# An antibody interface with fission yeast Nse1

The starting design is an antibody Fv modelled against non-structural maintenance of chromosomes element 1 (Nse1) from Schizosaccharomyces pombe.

Target: MEKERQDGLSDKHKFILQYIMCRTAGVDNEQVRELVQEQYGETATVEDVINELNNSLHNFDFKIKRVQDQLDGRLTLHFQNLSGDPVSQMATPYPPVQIELMRKIIEWIMKCDDYQYSLTTLQIQKLSRKEMGLAPSVIESHLHTFERDGWLRQREGIWTFTNHALAELDAYLHNEYESNLYECNACREIVIAGYVCDCGYCLHVYCCKHLAHVNCINCNTPWANATVIGRW

Starting design: VH: QVQLQQSGPRLVRPSQTLSLTCAISGDSVSDDSVAWSWIRQSPSRGLEWLGRTYYRSKWYDDYAVSVKSRITVNPDTSRNQFTLQLNSVTPEDTALYYCARDQGIAAAFLYYFDYWGQGTLVTVSS VL: QSALTQPASVSGSPGQSITISCTGTSSDVGGYDFVSWYQQHPDKAPKVLLYEVSNRPSGVSSRFSGSKSGNTASLTISGLQAEDQADYHCSSYTTSDTYVFGGGTKLTVL

The two are predicted to dock like this:
């Protein structure tokens, strides 16, 4: 359609935007790069197209955020609504009991012992029975719903936030759990998979590997001796 | 389209404070995917990065060692701009000053300057 | 003095290829792949040509290419044209979380 565009976005820009919006759990940066090159030619970059989209989206309190995986560094693109309460937005389709459970799981992850930033299915079942009176089978059902919808991920029964959840909850976690947070000194993003030196200097797993530091640049202690954050 | 427009006085006396402003259009100073840098250029030293400010859930700044004791870079979200303050200037601070958008805070590790202001020649003399 | 060493000048004839070197240390050029190159025409702001050693932003001619070996990065301009006459600057991010620049290279097209 060639109808006049209020924001100056082309049909190709709108196609890229729609592709990203339809994938609420995020989309691989390389998939979008290929699509950009198909639509605009081999010299076009995803960075330029996303920047142009964000310039237009800013006026409507929307944004496309590029998120780096803390373990392997893969980049994903996430469509965000900046104008609302993040927990309310993530939980809009859920009944009140599931909203409260999600709020509790966030709390339990952020306050878990030994820098784990993750919980086993059994830990969630025990905490939810104690604090909410919920049966274990109900919890399993709710966890699979949260996994399907892209809010939590698990590996061998160990549950934590997805990259999508971290992006959406960023402001909430900083406001409500500031004393429980670690932030990467390289990229300033929240760390749930990484290392912290005794001096407090902290890096994501990927940032530590990619920067190729043998020792902490702040205190010169070997990273091999650092405390591990997260279970990965 | 991102554009950076500089303003500020072109003549500053020794021992005073140099103050420059960079107004941003087409992006936000609080854009959490970029940083905002000041860079200067002189015949004797070439291009010299001075410092940056950026937002990642809170404001951070980084400064070059050579000026760290005298420099401040401040964001102004209400006017969508950022400023350079350089205290106790000497004639050696005479340079062409640029503001620039800095791609290089961590995600993808891109560490380069993609948009530059037009430049402001600042002369420090009595 | 600039932290990175570049030749003060280079020259070439139209159609030729030239290479500009940028030598640093293990704390910058040698430590990371965060090398970028900028072209600066008289009275203009620098314009990025390459980042991450060899990547070209949108709109930069494929005649510009980059490489790195050890502590030395190189910018190569092939098919030299009159409009390539300019100053060229290299830059690197450092292990101290700062940027450093080379002293610049004046390219003359004969």
């Amino acid at each position: 359609m060639e109808k006049e565009r209020q924001d100056g976005l082309s049909d190709k820009h709108k196609f890229i935007l729609q592709y990203i919006m339809c994938r609420t759990a995020g989309v691989d940066n390389e998939q979008v790069r290929e699509l950009v090159q198909e639509q605009y030619g081999e010299t076009a970059t995803v960075e330029d197209v996303i920047n142009e989209l964000n310039n237009s989206l800013h006026n409507f309190d929307f944004k496309i955020k590029r998120v780096q995986d803390q373990l392997d560094g893969r980049l994903t693109l996430h469509f965000q609504n900046l104008s609302g309460d993040p927990v309310s937005q993530m939980a809009t389709p859920y009944p009140p009991v599931q909203i409260e459970l999600m709020r509790k799981i966030i709390e339990w992850i952020m306050k878990c012992d030994d820098y784990q930033y993750s919980l086993t299915t059994l830990q969630i079942q025990k905490l939810s029975r104690k604090e909410m009176g919920l049966a274990p089978s109900v919890i399993e059902s709710h966890l699979h719903t949260f996994e399907r919808d892209g809010w939590l991920r698990q590996r061998e029964g160990i549950w934590t936030f997805t990259n999508h959840a971290l992006a959406e909850l960023d402001a909430y976690l900083h406001n409500e759990y500031e004393s429980n947070l670690y932030e990467c000194n390289a990229c300033r993003e929240i760390v749930i998979a990484g290392y912290v030196c005794d001096c407090g200097y902290c890096l994501h797993v990927y940032c530590c590997k990619h920067l190729a530091h043998v020792n902490c640049i702040n205190c010169n202690t070997p990273w091999a001796n650092a405390t591990v954050i997260g279970r990965w | 389209q991102v554009q950076l427009q500089q303003s500020g006085p072109r003549l500053v006396r020794p021992s005073q404070t140099l103050s420059l402003t960079c107004a941003i259009s087409g992006d936000s100073v609080s854009d959490d995917s970029v940083a905002w840098s000041w860079i200067r250029q002189s015949p004797s030293r070439g291009l010299e990065w001075l410092g940056r400010t950026y937002y990642r859930s809170k404001w951070y700044d980084d400064y070059a060692v050579s000026v760290k004791s005298r420099i401040t870079v401040n964001p102004d979200t209400s006017r969508n701009q950022f400023t350079l303050q350089l205290n106790s200037v000497t004639p050696e601070d005479t340079a062409l000053y640029y503001c620039a958008r800095d791609q290089g805070i961590a995600a993808a590790f891109l560490y380069y300057f993609d948009y530059w202001g037009q430049g402001t020649l600042v002369t420090v003399s009595s | 003095q600039s932290a990175l060493t570049q030749p003060a000048s280079v020259s070439g004839s139209p159609g030729q290829s030239i290479t500009i070197s940028c030598t640093g240390t293990s704390s910058d050029v040698g430590g990371y792949d965060f090398v970028s190159w900028y072209q600066q025409h008289p009275d203009k702001a620098p314009k990025v040509l390459l980042y991450e050693v060899s990547n070209r932003p949108s709109g930069v001619s494929s005649r510009f290419s980059g490489s790195k070996s050890g502590n030395t990065a190189s910018l190569t301009i092939s098919g030299l044209q009159a409009e390539d006459q300019a100053d060229y600057h290299c830059s690197s991010y450092t292990t101290s979380d700062t940027y450093v620049f080379g002293g610049g290279t004046k390219l003359t097209v004969l």

Antibody residues carry the prefix H: (heavy) or L: (light), and unprefixed residues belong to the target. Numbering runs sequentially along each chain. All structures and binding effects are computed estimates that await experimental confirmation.

In CDR-H1, H:D32 forms salt bridges with K63 and K65. CDR-H2 gathers H:Y54, H:R56 and H:Y60 around the target loop residue R188, while H:S57 reaches the helix bearing D170 and H174. In CDR-H3, the H:A108 backbone hydrogen-bonds to Q68, and H:F109 lies against Y206, C207 and H210. Nearby, L:Y32 and L:F34 cover L211.

Each mutant is built on and compared with the baseline, the best design so far.

## CDR-H1, CDR-H2 and the light-chain rim

The first mutant combines D to Y at position H:31, D to N at L:33 and D to S at L:97. Originally H:D31 grazes K63, L:D97 grazes Y201 and I217, and L:D33 has no stable partner. Predicted recognition of the target is poorer than in the starting design, which is retained. The mutant cannot be placed reliably, so its contacts offer no explanation.

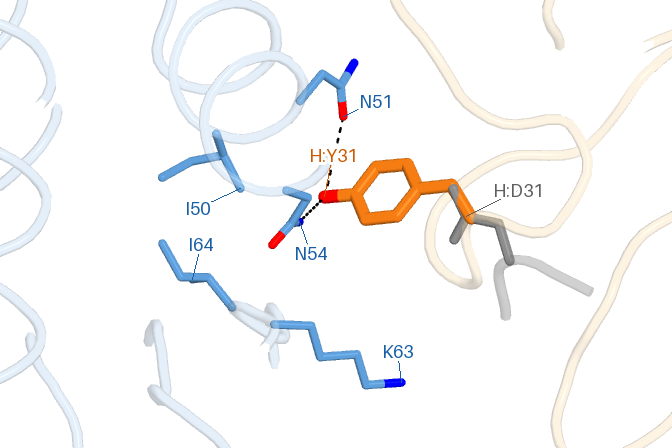
D to Y at H:31, with the old side chain gray, the new one orange and target residues, including N51, N54 and K63, blue. The close-ups each come from a single predicted structure, whose polar contacts are dashed; some don't hold up in repeat predictions, and the text doesn't count them.

The same light-chain mutations are next combined with S to Y at position H:57, where serine hydrogen-bonds to D170 and H174 and rests against the latter. The model says this set strengthens the interface, and all three mutations enter the baseline. H:Y57 lies against H174 without the hydrogen bonds, H:D32 loses its bridge to K65, and the mutated light-chain residues remain peripheral. Aromatic packing or the removal of negative charge may help, but their effects are not separated.

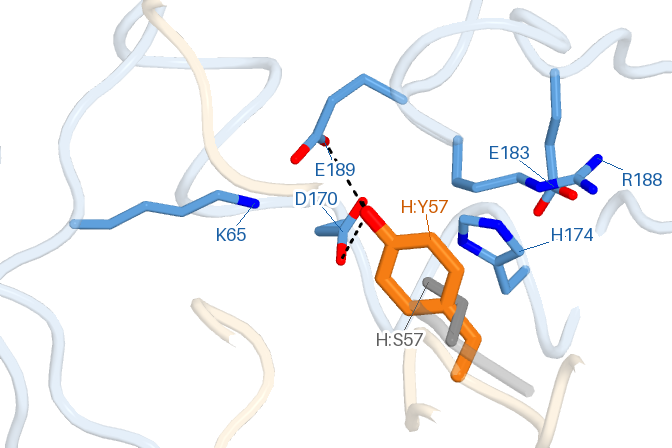
S to Y at H:57, shown with D170, H174 and E183.

A single mutation, Y to R at position H:57, replaces the ring resting on H174. Its computed effect is to leave binding about as it is, so tyrosine stays. Arginine forms salt bridges with D170, E183 and E189 and hydrogen-bonds to H174 and the R188 backbone. However, the bonds from H:Y60 to E183 and L:Y32 to H213 disappear. These losses and the cost of stripping water from charged groups may offset the good charge match.

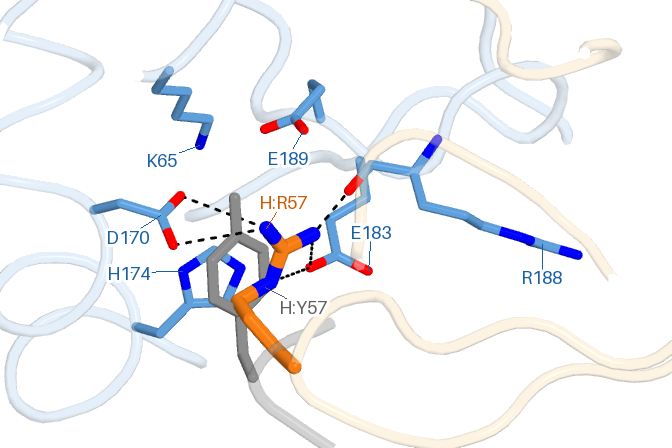
Y to R at H:57, shown with D170, H174, E183 and E189.

S to E at position H:33 and V to Y at H:34 alter CDR-H1 residues that lack persistent contacts. In silico, affinity is on par with the baseline, and neither is kept. H:E33 pairs with R66 on a target strand, and H:Y34 hydrogen-bonds to N51. The antibody also shifts, losing H:R56 packing on R188 and the H:A108 bond to Q68, so gains and losses plausibly cancel.

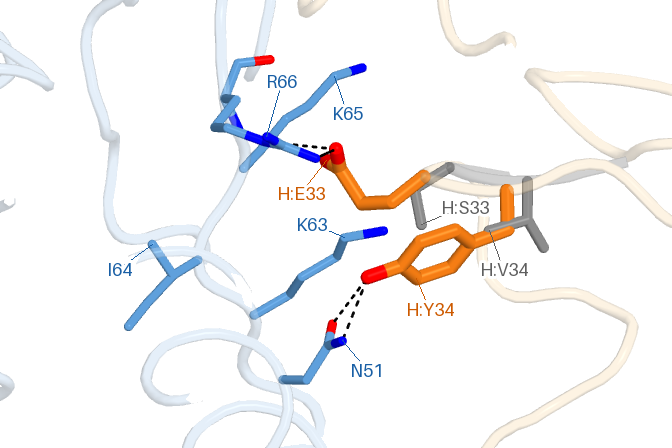
S to E at H:33 and V to Y at H:34, shown with N51, K63 and R66.

S to E at position H:33 is then paired with S to R at H:28, another serine without a regular partner. Should this pair be adopted, the target is expected to be held slightly more weakly, so the baseline stands. H:R28 reaches the helical residues N55 and H58, and H:E33 again pairs with R66. The pose moves, however: H:R56 and H:Y60 no longer pack against R188, and H:R52 brings a like charge near it. Disturbing this cluster may outweigh the additions.

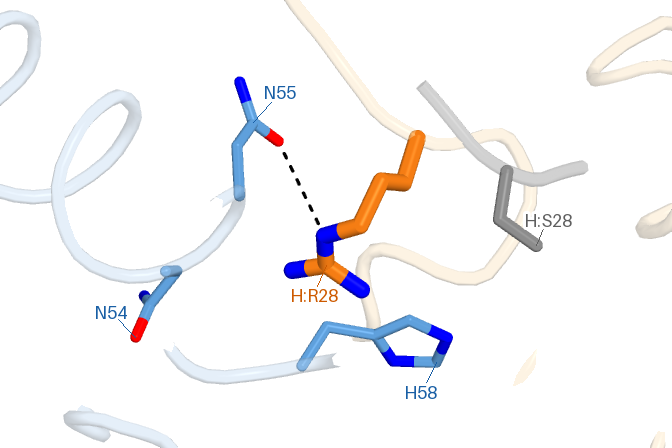
S to R at H:28, shown with N54, N55 and H58.

## Around the D170 and H174 helix

The next mutant carries D to Y at position H:27, Y to S at H:57 and L to E at H:110. Of the old residues, only H:Y57 consistently meets the target, at H174. Modelled recognition is poorer than in the baseline, and the set is dropped. H:Y27 lies against N51 and H:S57 recovers its hydrogen bonds, but H:E110 sits near the acidic E47. Charge repulsion and loss of the ring at H:57 are both possible causes.

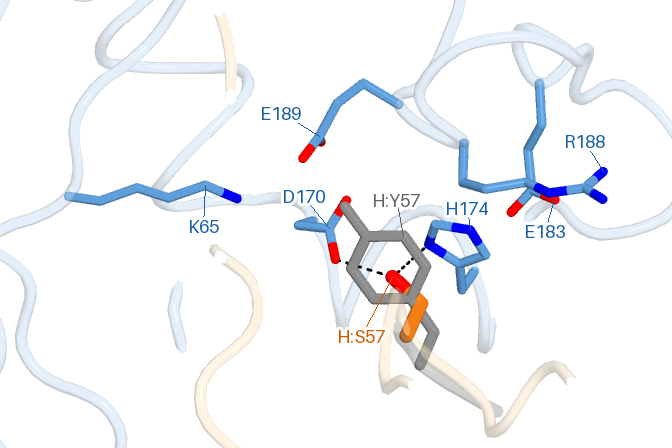
Y to S at H:57, shown with D170, H174 and E183.

S to R at position H:28 and Y to R at H:57 now come together, replacing an unengaged serine and the tyrosine on H174. According to the model, the pair strengthens the interface, and it joins the baseline. H:R28 rests on H58, while H:R57 bridges to D170, E183 and E189 despite the nearby positive charge of K65. Because H:R57 alone makes little difference, H:R28 appears to contribute here. Its earlier result alongside H:E33 and H:Y57 suggests that the benefit depends on context.

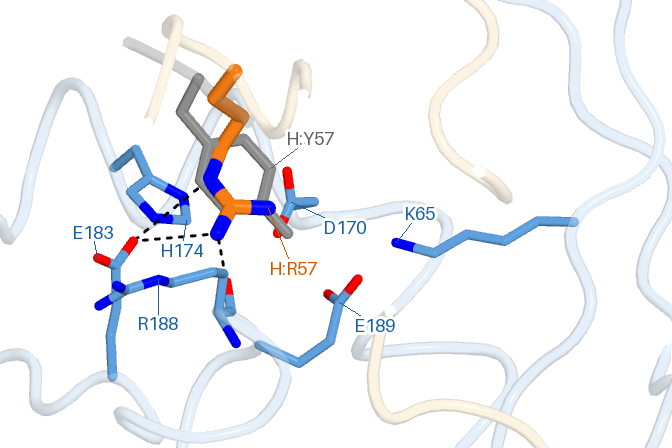
Y to R at H:57, shown with K65, D170, E183 and E189.

V to Y at position H:34 accompanies R to S at H:57. The valine has no lasting contact, whereas the arginine engages the acidic cluster. The predicted effect is to weaken binding, and both are rejected. H:S57 contacts D170 and H174 but cannot form salt bridges, and H:Y34 only brushes E47. Lost charge pairing is a likely cause, although it is not isolated.

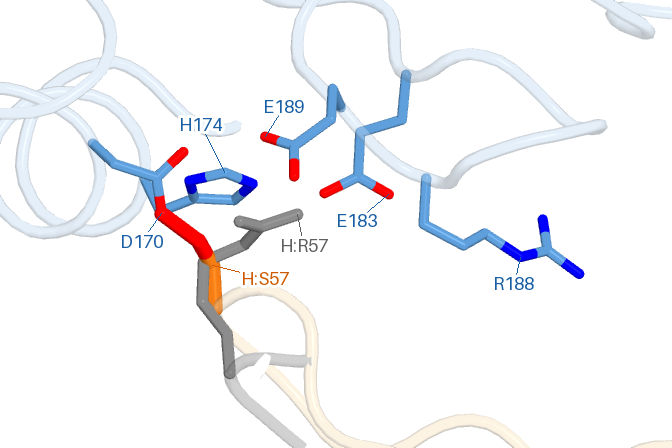
R to S at H:57, shown with D170, H174 and E189.

Another mutant combines R to S at position H:28, R to Y at H:57 and A to Y at H:108. The outgoing arginines contact H58 and the acidic cluster, and the alanine backbone bonds to Q68. Computed affinity declines relative to the baseline, which is retained. H:Y108 packs against R66 and L75, and H:Y57 meets H174 and N175, but H:S28 is disengaged. Any benefit from the new ring at H:108 seems insufficient to replace the arginines.

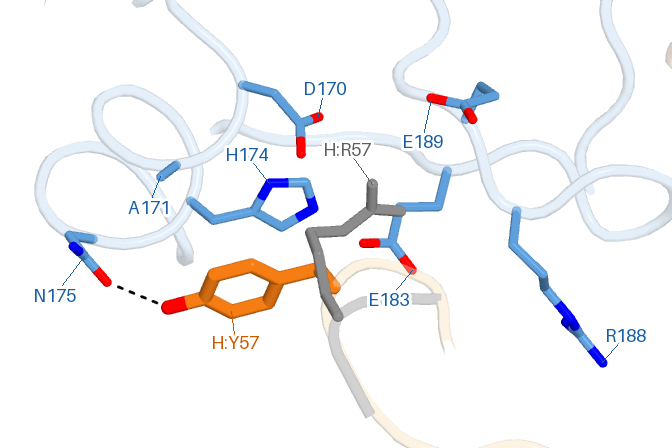
R to Y at H:57, shown with D170, H174 and N175.

R to S at position H:28 and R to Y at H:57 again replace the partners of H58 and the acidic cluster, now with S to Y at the unengaged H:30. If these were adopted, the modelled hold on the target would be weaker, so they are set aside. Neither H:S28 nor H:Y30 finds a stable partner, and H:Y57 keeps only packing on H174. Apparently little compensates for the lost arginine contacts.

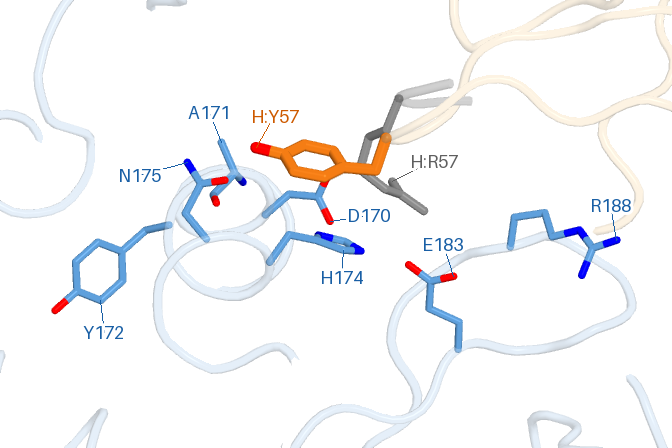
R to Y at H:57, shown with D170, A171 and H174.

The same two reversions, at the residues facing H58 and the acidic cluster, are combined with A to P at position H:106, which has no consistent contact. Predicted recognition is far poorer than in the baseline, and the mutant is discarded. No dependable pose emerges. Proline restricts the backbone and may distort CDR-H3 here, but this remains conjecture.

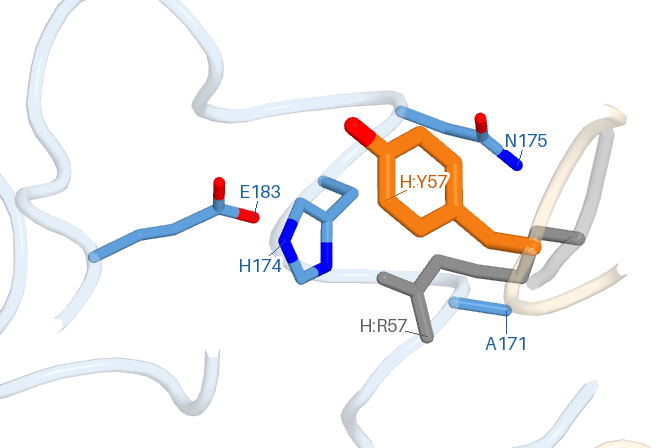
R to Y at H:57, with the old binder laid onto the new pose, shown with H174, N175 and E183.

## The R66 strand and the N51 helix

S to E at position H:33 is next coupled with A to P at H:107. The serine is unengaged, and the alanine skims R66 and Q68. The model indicates a slightly stronger interface, and both mutations are carried forward. H:E33 forms a salt bridge with R66, while H:P107 packs against R66 and L75. Elsewhere, H:R28 gains a hydrogen bond to N55, and H:F109 loses contact with Y206 and L211. The pair may suit both the charged tip and the nonpolar stem of R66, though neither mutation can be credited alone.

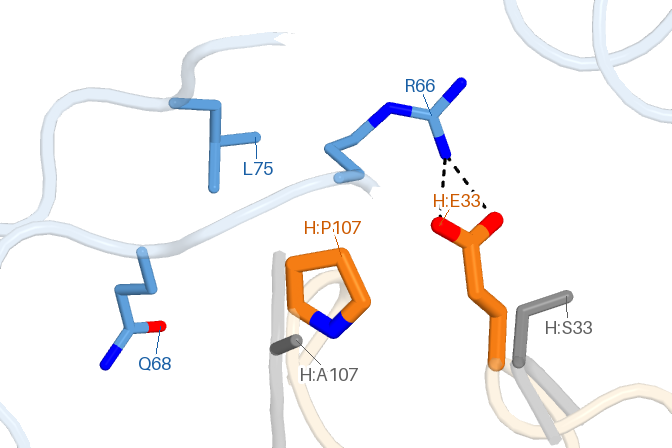
A to P at H:107 and S to E at H:33, shown with R66, Q68 and L75.

D to L at position H:31 replaces an aspartate that now lightly touches N51. What this does to predicted binding is weaken it, so aspartate stays. Leucine packs against N51, but the H:G26 backbone loses its bond to that residue, and hydrogen bonds around N55 rearrange. A nonpolar side chain probably fits poorly within this polar network.

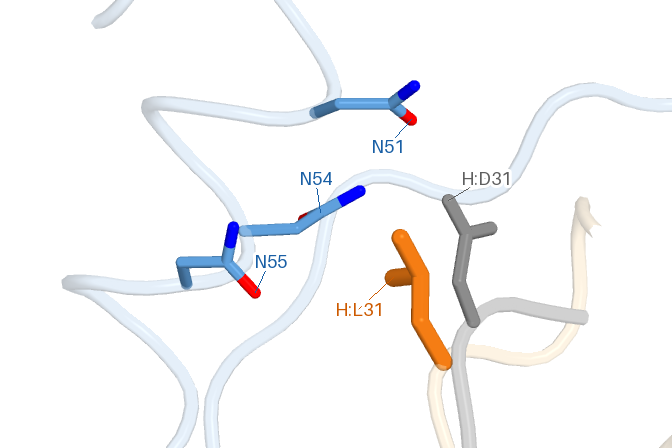
D to L at H:31, shown with N51, N54 and N55.

D to S at position H:31 is combined with V to Y at H:34 and A to S at H:108. The aspartate grazes N51, and the other two have no stable contacts in this baseline. In silico, affinity is about level, and the baseline is unchanged. New hydrogen bonds link H:S31 to N51, H:Y34 to D48, and H:S108 to E47 and R66. Meanwhile H:G26 releases N51 and N55, and H:R28 leaves H58, suggesting an exchange of similarly useful contacts.

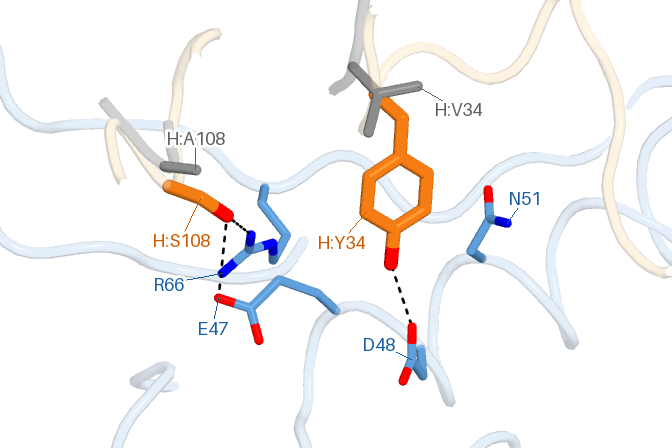
V to Y at H:34 and A to S at H:108, shown with E47, D48, N51 and R66.

V to Y at position H:34 is also tested with A to V at H:106 and P to G at H:107. Beforehand, H:V34 is unengaged, H:A106 rests on C187, and H:P107 covers R66 and L75. Should these mutations be adopted, the target is predicted to be held more weakly, and none is kept. All three new residues make only glancing contacts, and H:R56 loses its bond to the C187 backbone. Glycine may loosen the loop, and valine may fit less well than alanine.

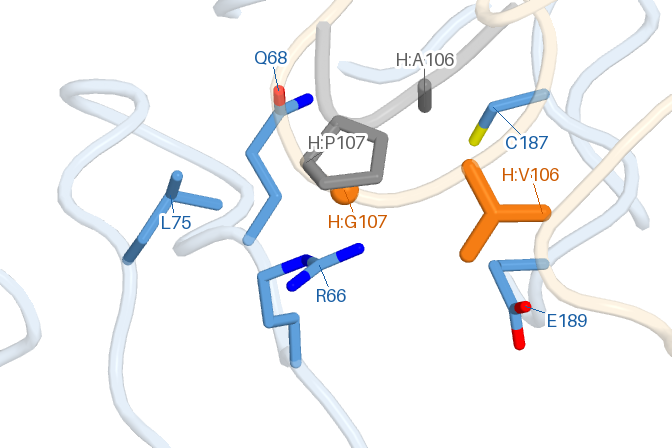
P to G at H:107 and A to V at H:106, shown with R66, L75 and C187.

## The whole interface

The best design overall carries S to R at H:28, S to E at H:33, S to R at H:57, A to P at H:107, D to N at L:33 and D to S at L:97. Its predicted binding is far better than that of the starting design, with moderate confidence in the modelled interface.

Final design: VH: QVQLQQSGPRLVRPSQTLSLTCAISGDRVSDDEVAWSWIRQSPSRGLEWLGRTYYRRKWYDDYAVSVKSRITVNPDTSRNQFTLQLNSVTPEDTALYYCARDQGIAPAFLYYFDYWGQGTLVTVSS VL: QSALTQPASVSGSPGQSITISCTGTSSDVGGYNFVSWYQQHPDKAPKVLLYEVSNRPSGVSSRFSGSKSGNTASLTISGLQAEDQADYHCSSYTTSSTYVFGGGTKLTVL

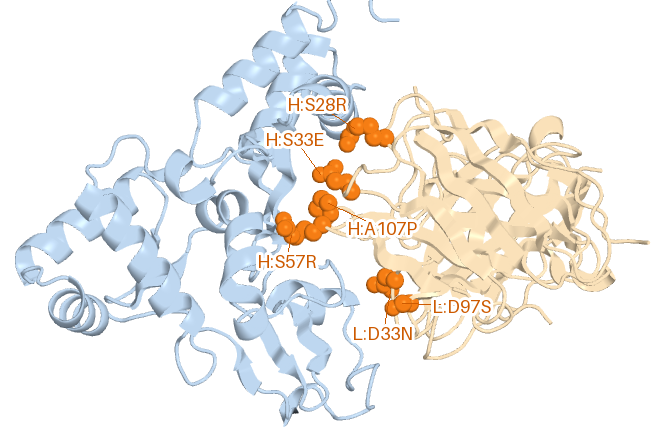
The final complex, with the target pale blue, the binder pale orange and side chains that differ from the start as orange spheres.

The predictions favor arginine at H:57, against D170 and H174, together with arginine at H:28, against N55 and H58. On that background, they slightly favor an acidic side chain at H:33 paired with proline at H:107, which together engage R66 and L75. Neutral polar residues at L:33 and L:97 accompany these changes, but their own contribution is unknown.

The rest of the modelled interface rests largely on residues that are never varied. The H:G26 backbone bonds to N51 and N55, and acidic H:D32 pairs with K63. H:Y54, H:R56 and H:Y60 surround R188, while the aromatic H:F109, H:Y111, L:Y32 and L:F34 cover the helical patch of C207, H210 and L211.

The predictions argue against leucine at H:31. Less directly, because the evidence comes from combined mutations, they discourage tyrosine there, replacing the small H:A106 with proline or valine, glycine at H:107, and an acid at H:110 near E47. No mutant with tyrosine at H:34 improves on its baseline. Added contacts alone do not ensure better predicted binding, particularly when they come at the expense of packing on R188 or H58.